# Fitting a minibinder to an archaeal ArsR family regulator

The target, an ArsR family transcriptional regulator from Thermoprotei, presents a largely helical site where aromatic and aliphatic side chains lie among charged ones. A 91-residue minibinder has to cover the greasy patches while accommodating the charges beside them. All structures and binding effects here are computational predictions, not measurements.

Target: MMDEVREIFAKEHFSEKHKIMADILRVLCLTYGRLWLSELVGEVNAFRRTLGEFEELSFDKALKSIEELEKMGIVSSERRIRSSFISKSGIPDILVNLNNRSSVLTVVFSDEKYVRYIRLREKAFRELKK

Starting binder: MSFKELLKFLGVDPDNIDVKEVEKKIEKLKKLPIKEQKVYMKFIFAGDFDEEETKENIKKLEMMAEALKKGKDEDSPNPALKLAILQQYVD

A model of the two together, with the target as the first chain:
Amino acid sequence: MMDEVREIFAKEHFSEKHKIMADILRVLCLTYGRLWLSELVGEVNAFRRTLGEFEELSFDKALKSIEELEKMGIVSSERRIRSSFISKSGIPDILVNLNNRSSVLTVVFSDEKYVRYIRLREKAFRELKK
Amino acid sequence: MSFKELLKFLGVDPDNIDVKEVEKKIEKLKKLPIKEQKVYMKFIFAGDFDEEETKENIKKLEMMAEALKKGKDEDSPNPALKLAILQQYVD
Repeated sequence: MMDEVREIFAKEHFSEKHKIMADILRVLCLTYGRLWLSELVGEVNAFRRTLGEFEELSFDKALKSIEELEKMGIVSSERRIRSSFISKSGIPDILVNLNNRSSVLTVVFSDEKYVRYIRLREKAFRELKK
Repeated sequence: MSFKELLKFLGVDPDNIDVKEVEKKIEKLKKLPIKEQKVYMKFIFAGDFDEEETKENIKKLEMMAEALKKGKDEDSPNPALKLAILQQYVD
């Protein structure tokens, strides 16, 4: 599993598919390894914008990338009904979960985009407290 | 090192949220200049938000805090993580 994760990050500069998968894994690590697909799309786009990237991930490409990660055994997905502010009966969605959080985090923890995001956040919060 | 231990080392603990402290900090956040509110929302919700979106995100934090107080479902840790960041960094 770690070798497959490392390969994703190694190939992200050569393939949109691998870039999307890498960003998904970064965001899953920021959210404790579990996230609704609807949240995931928003979190990836927010992560990208924070790092100065403005190319938006579509729901369709996110779904395809989750299917690819699931084939690789890196994530699991489950159709469920989630709570919603808009609908008391809930909204159909897909719950995405990392199969091995520790293995993925070991790779992602030293990833330059992940580390840069964390440092930007810490710097911004420190400046607000001055 | 476990995933939760690493995040606690980085200063974020979604398992240790004091809802009353969070509610107090949301009220403090609402009184800050819009410039500062935007910076907090940028990094709590991970985005770049205008004034209206910033106010919507603050309302979402209020709803998340209310849901946590009622013992709502935690299928995704995302709301708890956002409240933990708010609790940690808003004075």

Every substitution is made in the binder, on the running best.

## 1. E36->D + K82->E

Binder E36, in helix 3, rests against target L128, and K82, in helix 5, forms a salt bridge with target E43. Taken together, the substitutions appear to disfavor binding strongly in the model. No reliable pose emerges. Putting an acid opposite E43 plausibly turns attraction into repulsion, though the shorter side chain at 36 may also contribute.

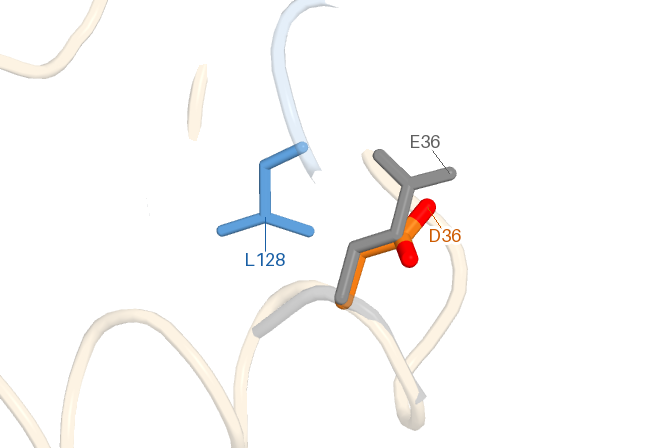
E36->D laid onto the earlier pose near target L128, with the old side chain gray, the new one orange and target residues blue. These views use one predicted model apiece and draw its polar contacts as dashes; the discussion ignores those that don't recur across predictions.

## 2. V39->I

Binder V39, in helix 3, also touches target L128. V39->I makes predicted binding essentially no different. Isoleucine keeps that contact, and its extra carbon finds no new partner.

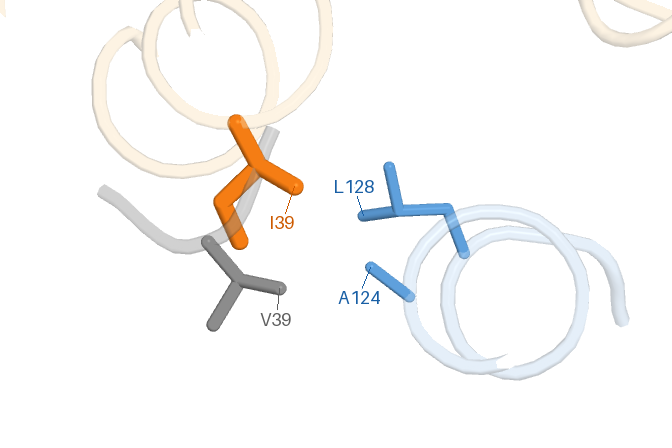
V39->I beside target A124 and L128.

## 3. N16->K + V39->I

Binder N16 sits in a loop with no lasting target contact, while V39 meets target L128. This variant, set against the running best, is predicted to be an equivalent binder. K16 stays unengaged, and the pose shifts until I39 only grazes L128. Binder F3 and F43 gain contacts while F3, L6 and E36 lose some, which may roughly cancel out.

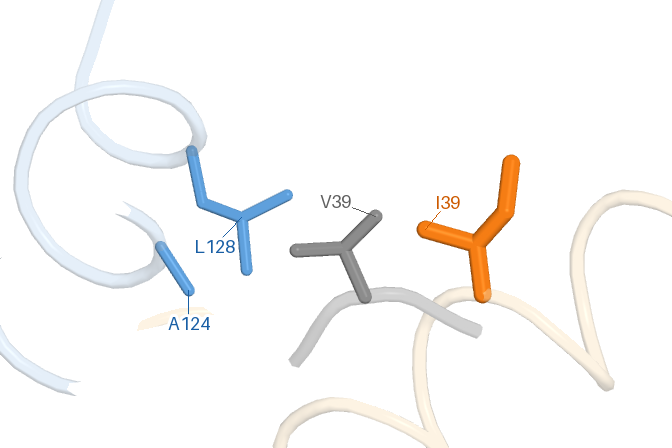
V39->I in the double variant, with target A124 and L128.

## 4. F3->L + P14->W

Binder F3, in helix 1, nestles among target C29, Y32, R101 and L105, and loop residue P14 lies against Y32. The mutant should, by prediction, bind far less avidly than the running best. Its placement on the target is uncertain. Leucine may underfill the ring's space, or tryptophan may disrupt a loop shaped by proline.

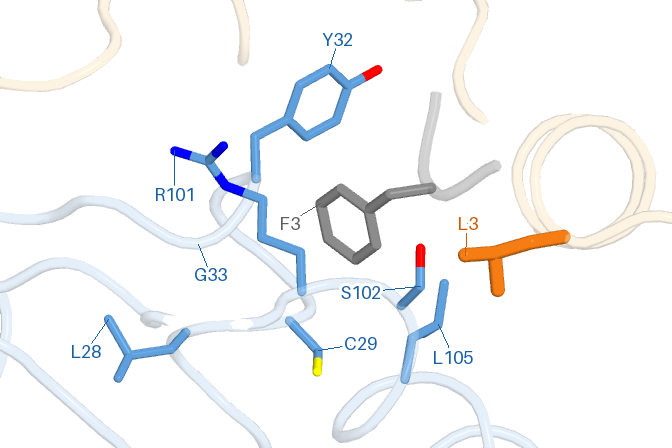
F3->L laid onto the earlier pose among target C29, Y32, R101 and L105.

## 5. Y40->F

Binder Y40, in helix 3, covers target F125 and L128. The model flags Y40->F as probably looser than the running best, and gives no dependable pose. Only a hydroxyl is removed, and the original contacts do not explain why it matters.

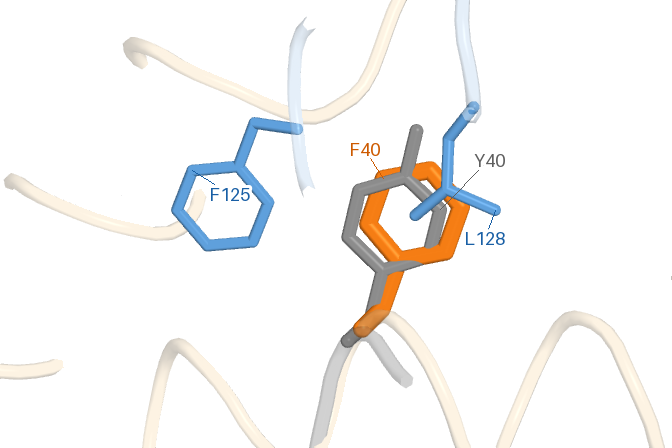
Y40->F laid onto the earlier pose beside target F125 and L128.

## 6. F3->P + A46->N

Binder F3 occupies the pocket by target Y32 and L105, while binder A46, in a loop, only brushes target E43, A46, F47 and Y117. As a pair, the substitutions appear to disfavor modelled binding heavily. The complex has no convincing arrangement. Proline removes both the aromatic ring and a backbone NH, and asparagine brings a polar amide to a partly nonpolar patch, so either could be responsible.

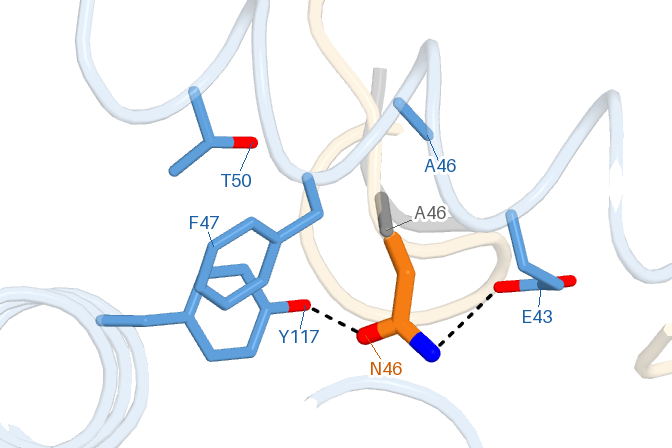
A46->N near target E43, A46, F47 and Y117.

## 7. F3->P + M63->R

Binder F3 contacts the same pocket, and M63, in helix 4, leans on target F85. F3->P + M63->R makes predicted binding much weaker, again without a trustworthy pose. Loss of the F3 ring is common to steps 4, 6 and 7, making it a suspect, but each includes a second change. Here that change puts a charge on a hydrophobic contact.

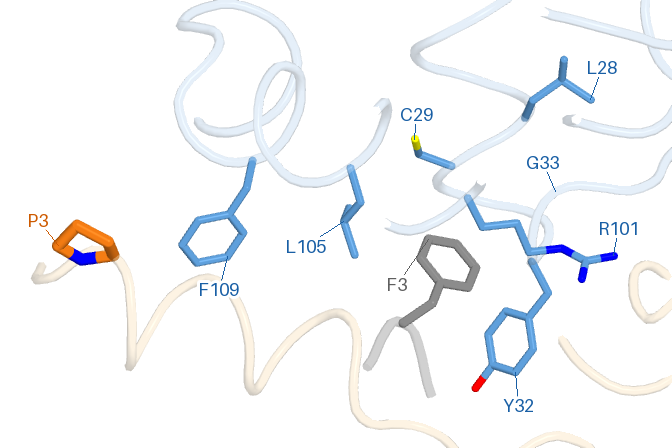
F3->P laid onto the earlier pose near target C29, Y32, R101 and L105.

## 8. K4->L + D75->H

Binder K4, in helix 1, skims target Y32. Loop residue D75 pairs with target R80, touches W36 and hydrogen-bonds to R34 through backbone. Set against the running best, the variant is expected to be a far weaker binder. No pose is well supported. Histidine cannot supply the negative charge that suits R80, a likely cost, although K4->L is not tested separately.

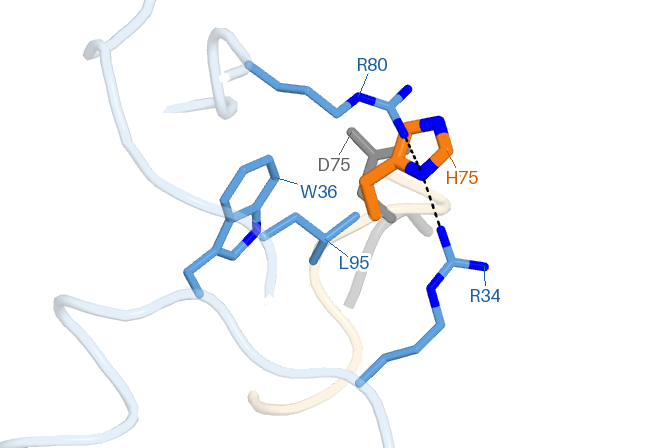
D75->H near target R34, W36 and R80.

## 9. A46->I

Binder A46 makes only glancing contact with target E43, A46, F47 and Y117. The A46->I mutant should bind much more avidly, according to the model, and becomes the running best. Isoleucine presses against target L30 and E43, probably filling space that a methyl group leaves open and burying nonpolar surface. Elsewhere, binder D91 gains a salt bridge to target K129.

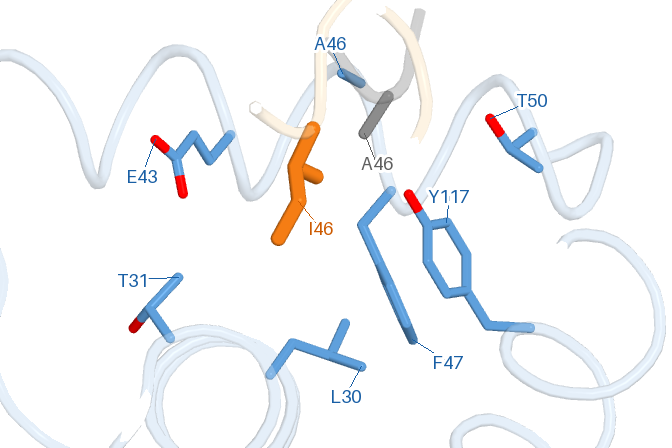
A46->I among target L30, E43, F47 and Y117.

## 10. L6->N + L10->S

In helix 1, binder L6 touches target L105 and F109, and L10 touches F109 and Y114. The pair is flagged as probably indistinguishable from the running best in predicted binding, and is not kept. N6 still meets L105, S10 just reaches target R121 and E122, and binder F9 loses F109. New contacts from binder F3 to target C29 and binder K60 to target F85 may compensate, or the F109 patch may contribute little.

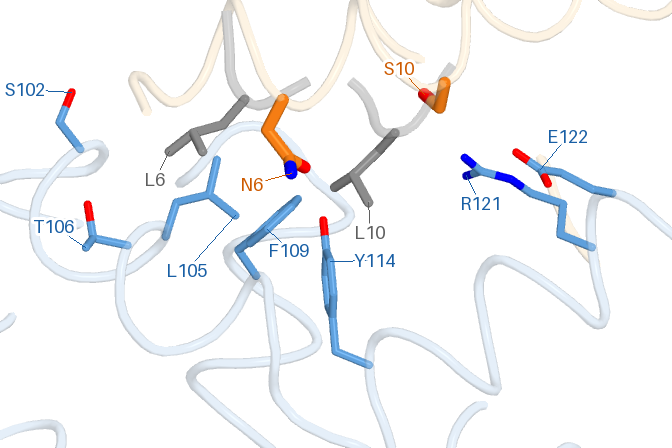
L6->N + L10->S near target L105, F109, Y114, R121 and E122.

## 11. Q87->R

Binder Q87, in helix 5, has no consistent target partner. Taken on its own, Q87->R appears to disfavor binding in the model. Arginine finds no partner either, and the salt bridge from binder D91 to target K129 disappears. The added positive charge might compete for D91, but direct contacts offer no explanation.

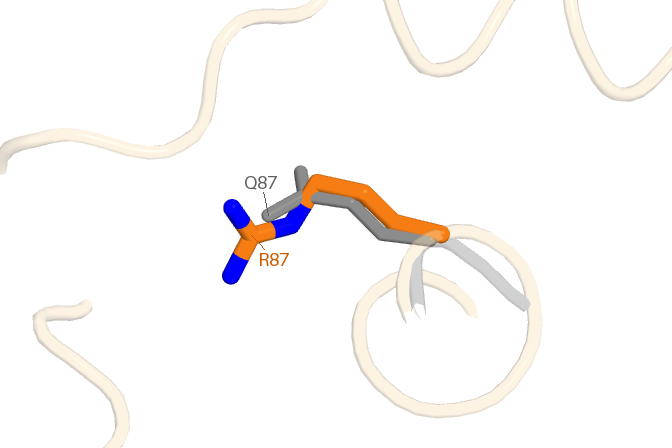
Q87->R, with no target residue close enough to be drawn.

## 12. Y89->H

In the running best, binder Y89 of helix 5 lies against target F125. Y89->H leaves predicted binding about the same. Histidine holds that contact, suggesting that a smaller flat ring suffices. The D91 bridge to target K129 is lost again, this time without evident cost.

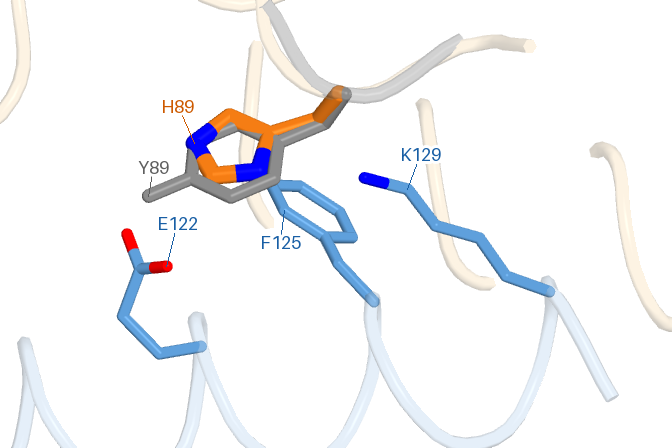
Y89->H beside target E122, F125 and K129.

## 13. Y89->I

This step replaces the same ring on target F125. The Y89->I variant, set against the running best, is computed to be a much weaker binder. Isoleucine still touches F125, but binder L10 parts from target Y114 and binder D91 from target K129. Since the more polar histidine is tolerated, ring shape seems to matter more than hydrophobicity.

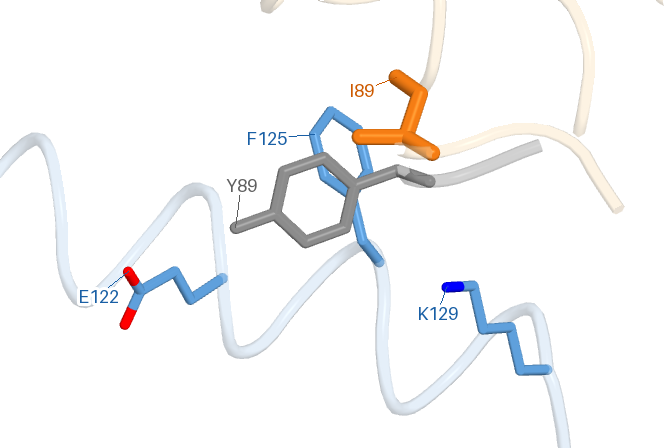
Y89->I beside target E122, F125 and K129.

## 14. V39->I

Binder V39, which contacts target L128, is now changed with I46 in place. The mutant is expected to bind much as the running best does, and is set aside. I39 retains L128 while the D91 salt bridge drops out, reinforcing the inference that this bridge is dispensable.

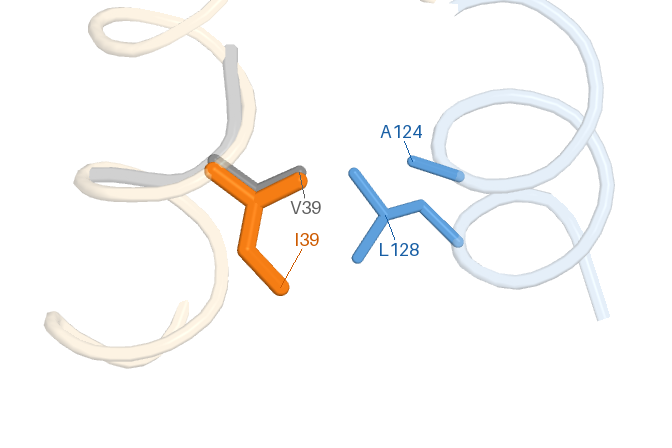
V39->I in the I46 background, near target A124 and L128.

## 15. K4->H + Y89->W

Binder K4 grazes target Y32, and Y89 rests on target F125. The model flags the pair as probably tighter, and it becomes the running best. H4 hydrogen-bonds to Y32, while W89 spreads across target E122, F125 and R126. Binder L6, A80 and L81 also pick up target T106, Y32 and L30, respectively. Both the hydrogen bond and the broader ring could help, and their shares cannot be separated.

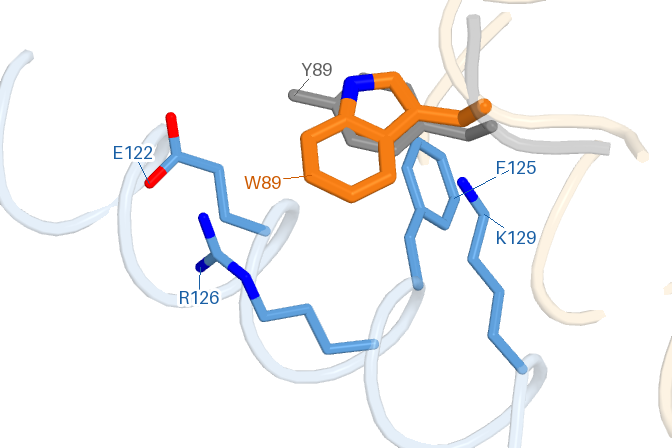
Y89->W with target E122, F125, R126 and K129.

## 16. F3->W

Binder F3 now sits among target Y32, R101, S102 and L105, with a backbone hydrogen bond to S102. On its own, F3->W appears to disfavor predicted binding. Tryptophan reaches C29 but gives up S102, and binder L6, L7 and A80 lose target T106, L105 and Y32, respectively. The larger ring probably nudges its neighbors away from the surface.

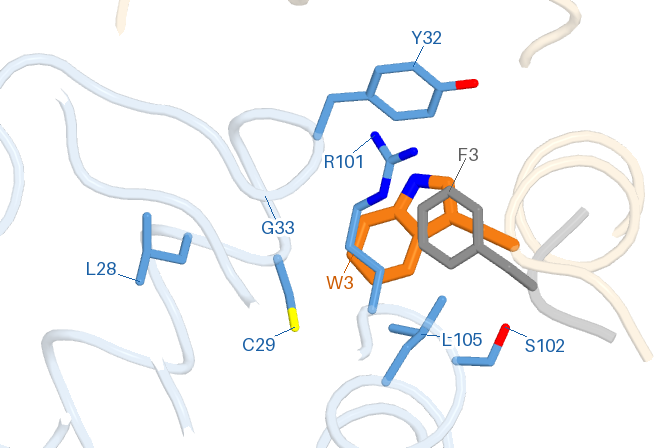
F3->W among target C29, Y32, R101, S102 and L105.

## The resulting design

The overall best comes from step 15 and carries K4->H + A46->I + Y89->W. It is predicted to bind far better than the start, with a confidently modelled interface.

Final binder: MSFHELLKFLGVDPDNIDVKEVEKKIEKLKKLPIKEQKVYMKFIFIGDFDEEETKENIKKLEMMAEALKKGKDEDSPNPALKLAILQQWVD

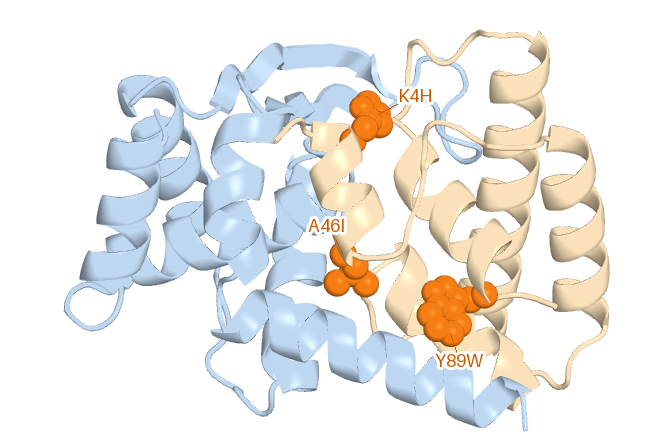
The final complex, with the target pale blue, the binder pale orange and side chains that differ from the start as orange spheres.

## What the target wants

The modelled interface centers on two regions. Binder helix 1, P14 and L81 gather around target Y32, while binder Y40, F43, I85 and W89 surround target F125.

The predictions most clearly favor a larger aliphatic side chain, isoleucine, at binder position 46, against target L30 and E43. They favor a flat aromatic ring at 89, with the best design pairing tryptophan there with histidine at 4. Phenylalanine is preferred to tryptophan at 3, and tyrosine to phenylalanine at 40. Position 39 accepts valine or isoleucine, and 6 and 10 tolerate polar replacements together.

The predictions argue against isoleucine at 89 and arginine at 87. On evidence from paired substitutions only, they also discourage removing the ring at 3, losing the acid at 75 opposite target R80, or placing an acid at 82 near target E43.